The starting design was a 92-residue minibinder that laid two helices against a DinB-like domain-containing protein from Bacillales.

Target sequence: MSLHPMVLSAKKMIREAFEGPVIPVKETAFTNREASSGIFGVLENLSPEKASQDVNGTTAAAHIDHIRYYIWGTNELLKTNKLPEMNWEQSWRIDSVDEAQWNKIKAELHKEYDFLMGEVEKIKSIDVHTNEVLGSLAHSAYHLGAVKQMLKALEK

Starting binder: GLEEQIEAVKENIKQTDRAFRKILDLIDEHRDEAKEELENSDDEDEIEKYEDLLEFIDILEDNSQDQKDDFRNENMKILKKLEKELEEEEES

Backbone model:
């Protein structure tokens, strides 16, 4: 049974949101045309100090850890067929990070992303799992935009 | 400077609007498939499954639309503030 076309489209959009465009194209959904404009590209040059700077009551680090948390929840559903108890208020507990904490958050986000992309390839028909994958896509797109805005505000 | 920040905010709004249009299109495809499966279902348990899925898809769509609207509203506020600051800077 082949991969469902809608799931394939969702996978491509998730990949762009995280890794940026693989080959420069005329139009992208979430990113500039440069390969470094996805979530991982934004993180590559973002120091823990800049990630911890307050912009209107929050930080880039908070948004990135929140993305990790959402994808973790989706992955738990994919692994166990049961959505874990989510504490969305606790998902915003990070505000400032040192270098060790920042590297851990980035590594965990990479891990959750890799797991998600592997599990999406296993979806053969639509159900509640497809629904949460699309939720992860929308959530990641929102927070990528928010982080880009925060970083531009810090450039002065 | 301010002009570069304004253009960056405008571009971010456009990119996010495009992204959510495509996401909402995918959600519509998901809904269409679920409706087709419901129409082809003879079994009571299967019918209930797809009716429940359609409710979850409605929630997904509402949440995704809320995220799009929230992002746009916040960035329009930022854009208006930056444009006012630029106007004041040019007048001084």
């Amino acid at each position: 049974m082949s991969l469902h076309p809608m799931v394939l489209s969702a996978k491509k959009m998730i990949r762009e949101a995280f890794e940026g465009p693989v080959i420069p194209v005329k139009e992208t959904a979430f990113t500039n045309r440069e390969a470094s404009s996805g979530i991982f590209g934004v993180l590559e040059n973002l120091s823990p100090e800049k990630a911890s700077q307050d912009v209107n009551g929050t930080t880039a680090a908070a948004h990135i850890d929140h993305i990790r948390y959402y994808i973790w929840g989706t992955n738990e559903l994919l692994k166990t067929n049961k959505l874990p108890e989510m504490n969305w208020e606790q998902s915003w507990r990070i505000d400032s990070v040192d270098e060790a904490q920042w590297n851990k958050i980035k590594a965990e986000l990479h891990k959750e992303y890799d797991f998600l992309m592997g599990e999406v390839e296993k979806i053969k028909s639509i159900d509640v799992h497809t629904n949460e994958v699309l939720g992860s896509l929308a959530h990641s797109a929102y927070h990528l935009g928010a982080v880009k805005q925060m970083l531009k505000a810090l450039e002065k | 400077g301010l002009e570069e920040q304004i253009e960056a905010v405008k571009e971010n709004i456009k990119q996010t609007d495009r992204a959510f249009r495509k996401i909402l299109d995918l959600i519509d495809e998901h809904r269409d498939e679920a409706k087709e499966e419901l129409e082809n279902s003879d079994d009571e348990d299967e019918i209930e499954k797809y009716e429940d899925l359609l409710e979850f898809i409605d929630i997904l769509e509402d949440n995704s639309q809320d995220q799009k609207d929230d992002f746009r509203n916040e960035n329009m506020k930022i854009l208006k503030k930056l444009e006012k600051e630029l106007e004041e800077e040019e007048e001084s």

Helix 1 supplied a hydrophobic stripe of Ala19, Phe20, Ile23 and Leu26, which covered target residues including Met13, Phe30, Leu134 and Ala138, while its Arg18 formed a salt bridge with the target's Glu27. Helix 2 ran alongside, reaching from the target's Ile126 past Tyr142 to Gln149. All structures and effects described here were computed rather than measured, with each effect resting on a model's rating of the predicted interface.

The first variant combined R18E and L60F, and it scored far below the parent sequence. The model could not place it reliably, so its contacts were unknown. Glutamate would put a negative charge beside the target's Glu27, and phenylalanine might crowd the spot where Leu60 met the target's Asn131 and Leu134. Either could have been responsible.

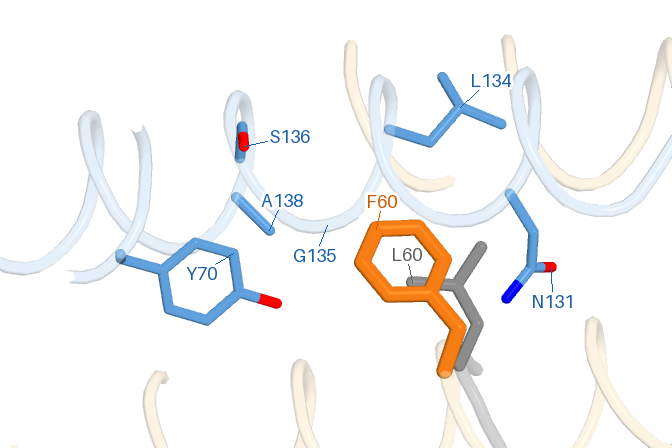
L60F laid onto the earlier pose near target Asn131, Leu134 and Ala138, with the old side chain gray, the new one orange and target residues blue. Only one of the repeated predictions is pictured each time, with dashes for its possible hydrogen bonds; some don't hold up in repeat predictions, and the text doesn't count them.

R18H with L53M was predicted to diminish binding sharply. His18 rested against the target's Ala29 with no salt bridge to Glu27, and Met53 on helix 2 kept the target's Ile126 but lost Asp127. The shorter, mostly uncharged histidine was a plausible cause, though it was not tested alone.

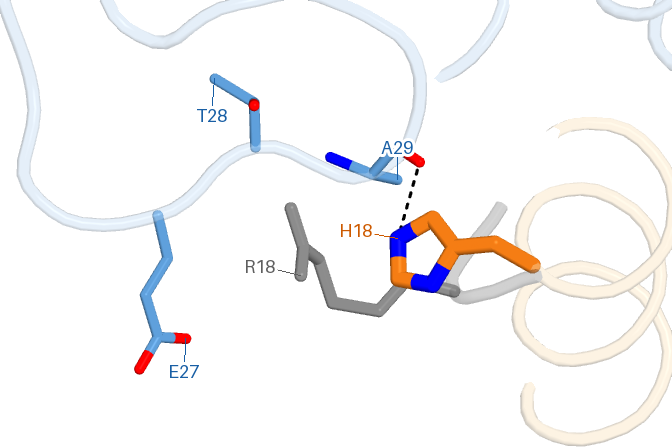
R18H beside target Glu27, Thr28 and Ala29.

Pairing R18F with E33D made the binder much less likely to bind, by the model. No trustworthy pose emerged. Phenylalanine could not supply arginine's charge, and aspartate shortened a side chain that had lain against the target's His4 and Ile126, but their effects could not be separated.

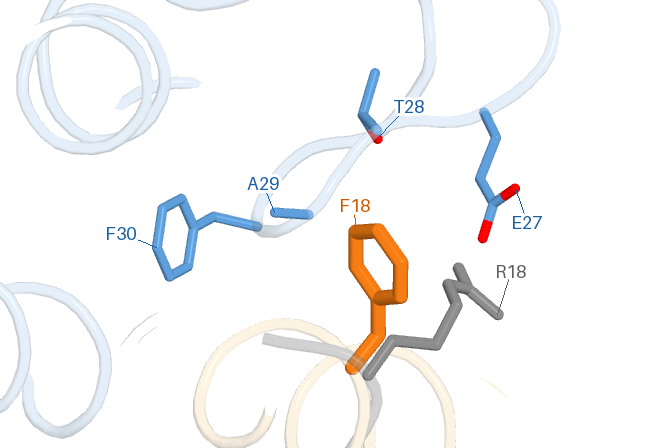
R18F laid onto the earlier pose, with target Glu27, Thr28, Ala29 and Phe30.

A8G, early in helix 1, underperformed badly in silico. Ala8 had packed against the target's Lys152, whereas Gly8 only grazed Gln149. The binder shifted, gaining some contacts elsewhere but separating Arg18 from the target's Glu27 and Phe20 from its Tyr142. Glycine removes a methyl group and favors helices less than alanine, which may have loosened this end.

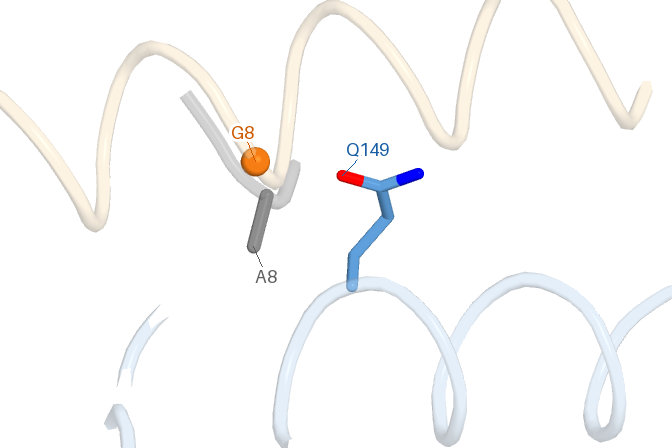
A8G near target Gln149, with the old binder laid onto the new pose.

On helix 2, F71M scored far below the parent sequence. Phe71 had touched the target's Tyr142 and Gly145, while methionine reached only Tyr142, and Arg18 stopped packing against the target's Glu27. A flexible chain probably covered this surface less well than a flat ring.

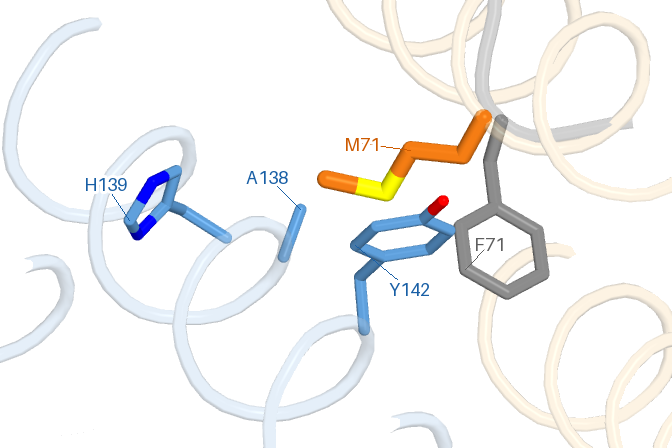
F71M near target Ala138, His139 and Tyr142, with the old binder laid onto the new pose.

F71Y also brought a large drop in predicted binding. Tyrosine likewise kept the target's Tyr142 and lost Gly145. The binder's Gln15 gained a hydrogen bond to the backbone of target Phe30, but the Arg18 salt bridge disappeared. An aromatic ring was evidently not sufficient, perhaps because the added hydroxyl fitted poorly.

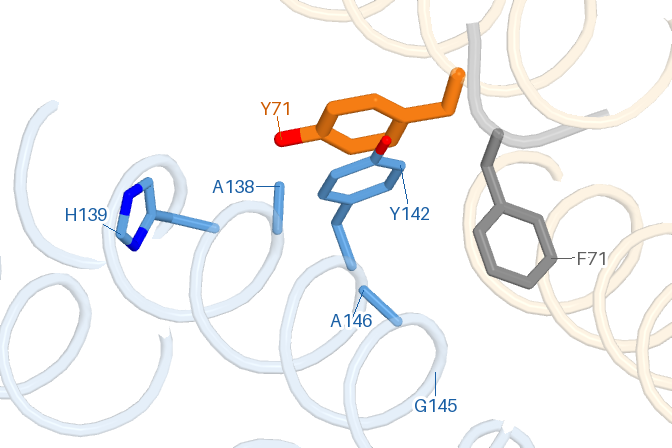
F71Y among target Ala138, His139, Tyr142, Gly145 and Ala146.

N63D, also on helix 2, outperformed the parent sequence in silico and was carried forward. Neither asparagine nor aspartate made a steady contact with the target, so local contacts did not explain the gain. Elsewhere, the binder's Gln15 hydrogen-bonded to the backbone of target Thr31 and its Glu33 to target His4, while Arg18 lost its packing on Glu27.

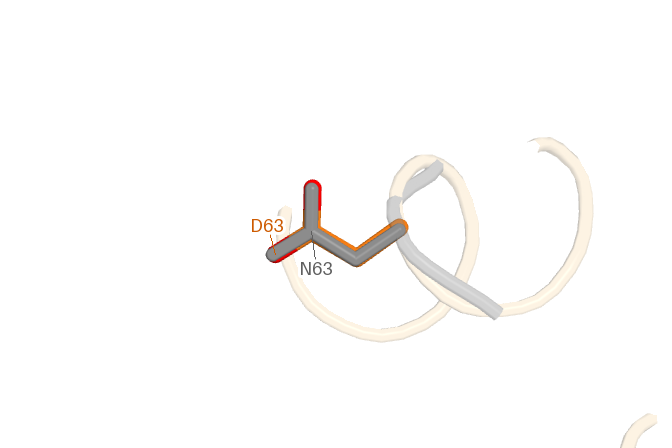
N63D, with no target residue close enough to be drawn.

On this new parent sequence, D70L was predicted to weaken binding greatly. Asp70 had hydrogen-bonded to the target's Tyr142, which leucine scarcely touched, and the binder's His30 and Phe56 lost contact with target Asn131. This edge of the interface seemed to need a polar partner for the tyrosine more than extra hydrophobic bulk.

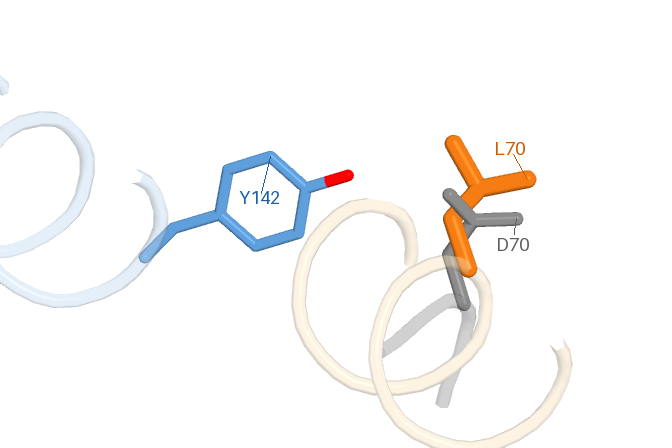
D70L beside target Tyr142.

F20A left the design less likely to bind, according to the model. The ring on helix 1 had covered the target's Ala138, Ala141 and Tyr142, whereas alanine just brushed Tyr142. The binder's Asn12 also lost its hydrogen bond to the backbone of target Gly145. Small target side chains leave room for a large partner, and alanine presumably left that space unfilled.

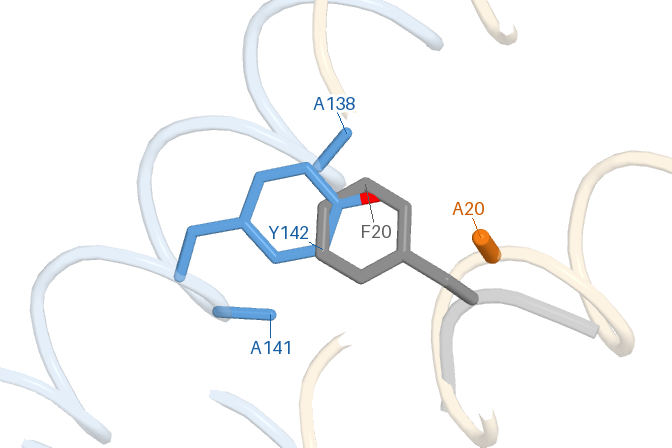
F20A opposite target Ala138, Ala141 and Tyr142.

Together, F56A and S64R were predicted to boost binding, and both joined the parent sequence. Position 56 traded a hydrogen bond from its backbone to the target's Asn131 for packing on Ile126. Ser64 had hardly reached the target's Ala138, but Arg64 hydrogen-bonded to Asn131, including its backbone, and lay against Leu134. The binder moved, bringing Gln5 onto the target's Ala153 and Ala8 and Val9 onto Gln149, while Asn12 and Gln15 lost their bonds to the target backbone. Less bulk at 56 and more reach at 64 may both have helped, but neither substitution was isolated.

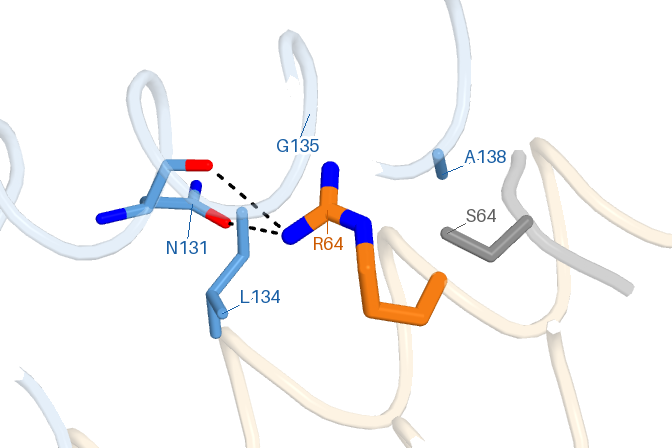
S64R with target Asn131, Leu134, Gly135 and Ala138.

The N12H variant scored above the parent sequence and replaced it. In the shifted pose, Asn12 had merely packed on the target's Gly145. Histidine packed against Tyr142, Gly145 and Ala146, and hydrogen-bonded to Gln149 and the backbone of Tyr142 and Ala146. The binder's Glu74 also replaced Asn75 as a hydrogen-bond partner of target Tyr142. A flat ring with polar nitrogens appeared well suited to a helix face where small residues left the backbone accessible.

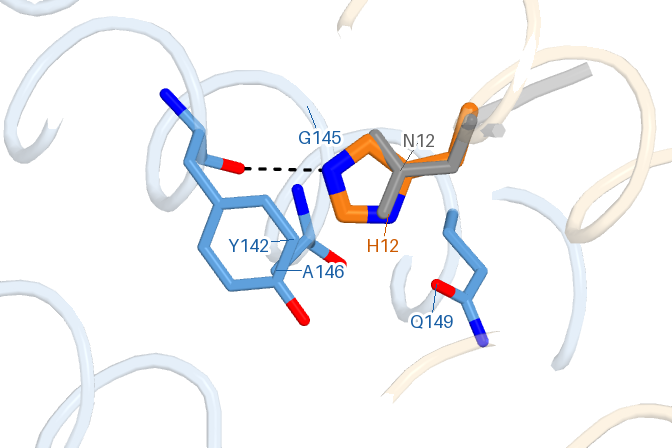
N12H against target Tyr142, Gly145, Ala146 and Gln149.

H12M underperformed the histidine version in silico. Methionine still packed on the target's Gly145, Ala146 and Gln149, but made none of histidine's hydrogen bonds, and the binder's Gln15 lost its bonds to the backbone of target Phe30 and Ala141. This suggested that polar interactions mattered here beyond filling space.

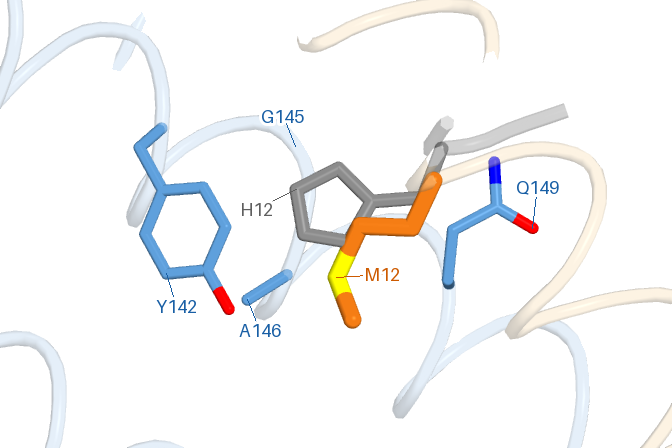
H12M against target Tyr142, Gly145, Ala146 and Gln149.

R18K left predicted binding essentially unchanged, and arginine stayed. By then, Arg18 was hydrogen-bonding to the backbone of the target's Thr28 and Ala29 instead of pairing with Glu27. Lysine kept the Thr28 bond, so another long, positive donor seemed adequate for this loop.

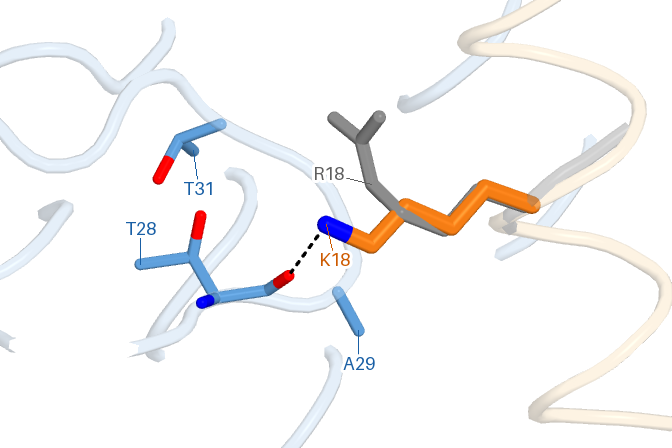
R18K near target Thr28, Ala29 and Thr31.

With I59A and D63V, the design scored below the parent sequence. Ile59 had only skimmed the target's Asn131, and alanine made no steady contact. Asp63, which in the current pose packed against and hydrogen-bonded to Asn131, became a valine that barely reached it. Losing that bond was a reasonable explanation, although I59A may have contributed.

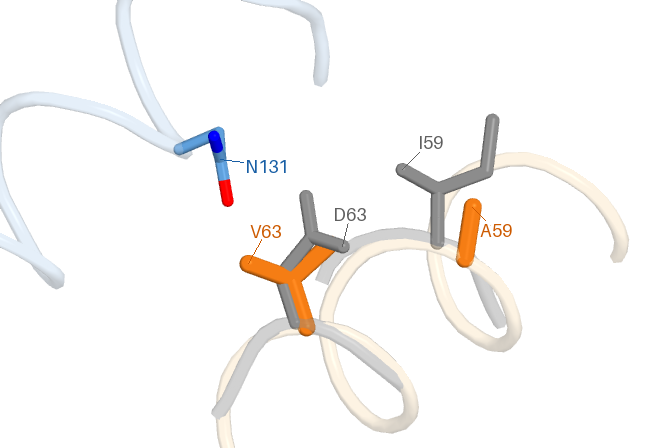
I59A and D63V near target Asn131.

K81N made no appreciable difference in silico and was not kept. Lys81, late in helix 2, had only a glancing contact with the target's Asn56, and asparagine had no steady one, consistent with a peripheral position.

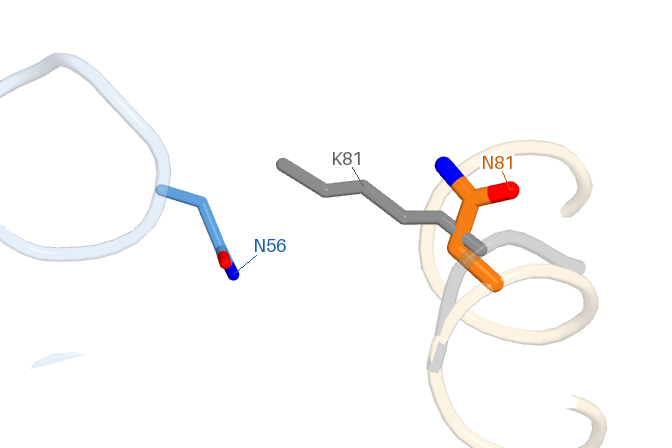
K81N near target Asn56.

The best design overall was therefore the variant carrying N12H, F56A, N63D and S64R. It had a confidently predicted interface and scored far above the start.

Final binder: GLEEQIEAVKEHIKQTDRAFRKILDLIDEHRDEAKEELENSDDEDEIEKYEDLLEAIDILEDDRQDQKDDFRNENMKILKKLEKELEEEEES

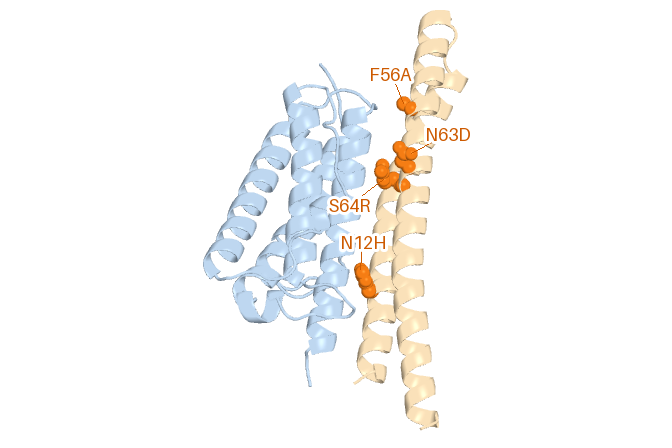
The final complex, with the target pale blue, the binder pale orange and side chains that differ from the start as orange spheres.

For this target, the predictions favored a hydrophobic center bordered by well-placed hydrogen bonds. The center needed bulk at binder position 20, over the target's Ala138, and phenylalanine at 71, against Tyr142. The binder's Ile23, Leu26 and Leu60 extended that surface, though none was tested alone. Around it, the model preferred histidine at 12 for the target helix from Tyr142 to Gln149, arginine or lysine at 18 for the Thr28 loop, and aspartate over leucine at 70. Asp63 and Arg64, the latter accompanied by Ala56, provided polar partners for the target's Asn131.

The changes to avoid, by these predictions, were glycine at 8, alanine at 20, methionine or tyrosine at 71, and hydrophobic replacements at 12 or 70. Removing the positive charge at 18 or the aspartate at 63 also looked unfavorable, though those changes were only seen alongside other substitutions.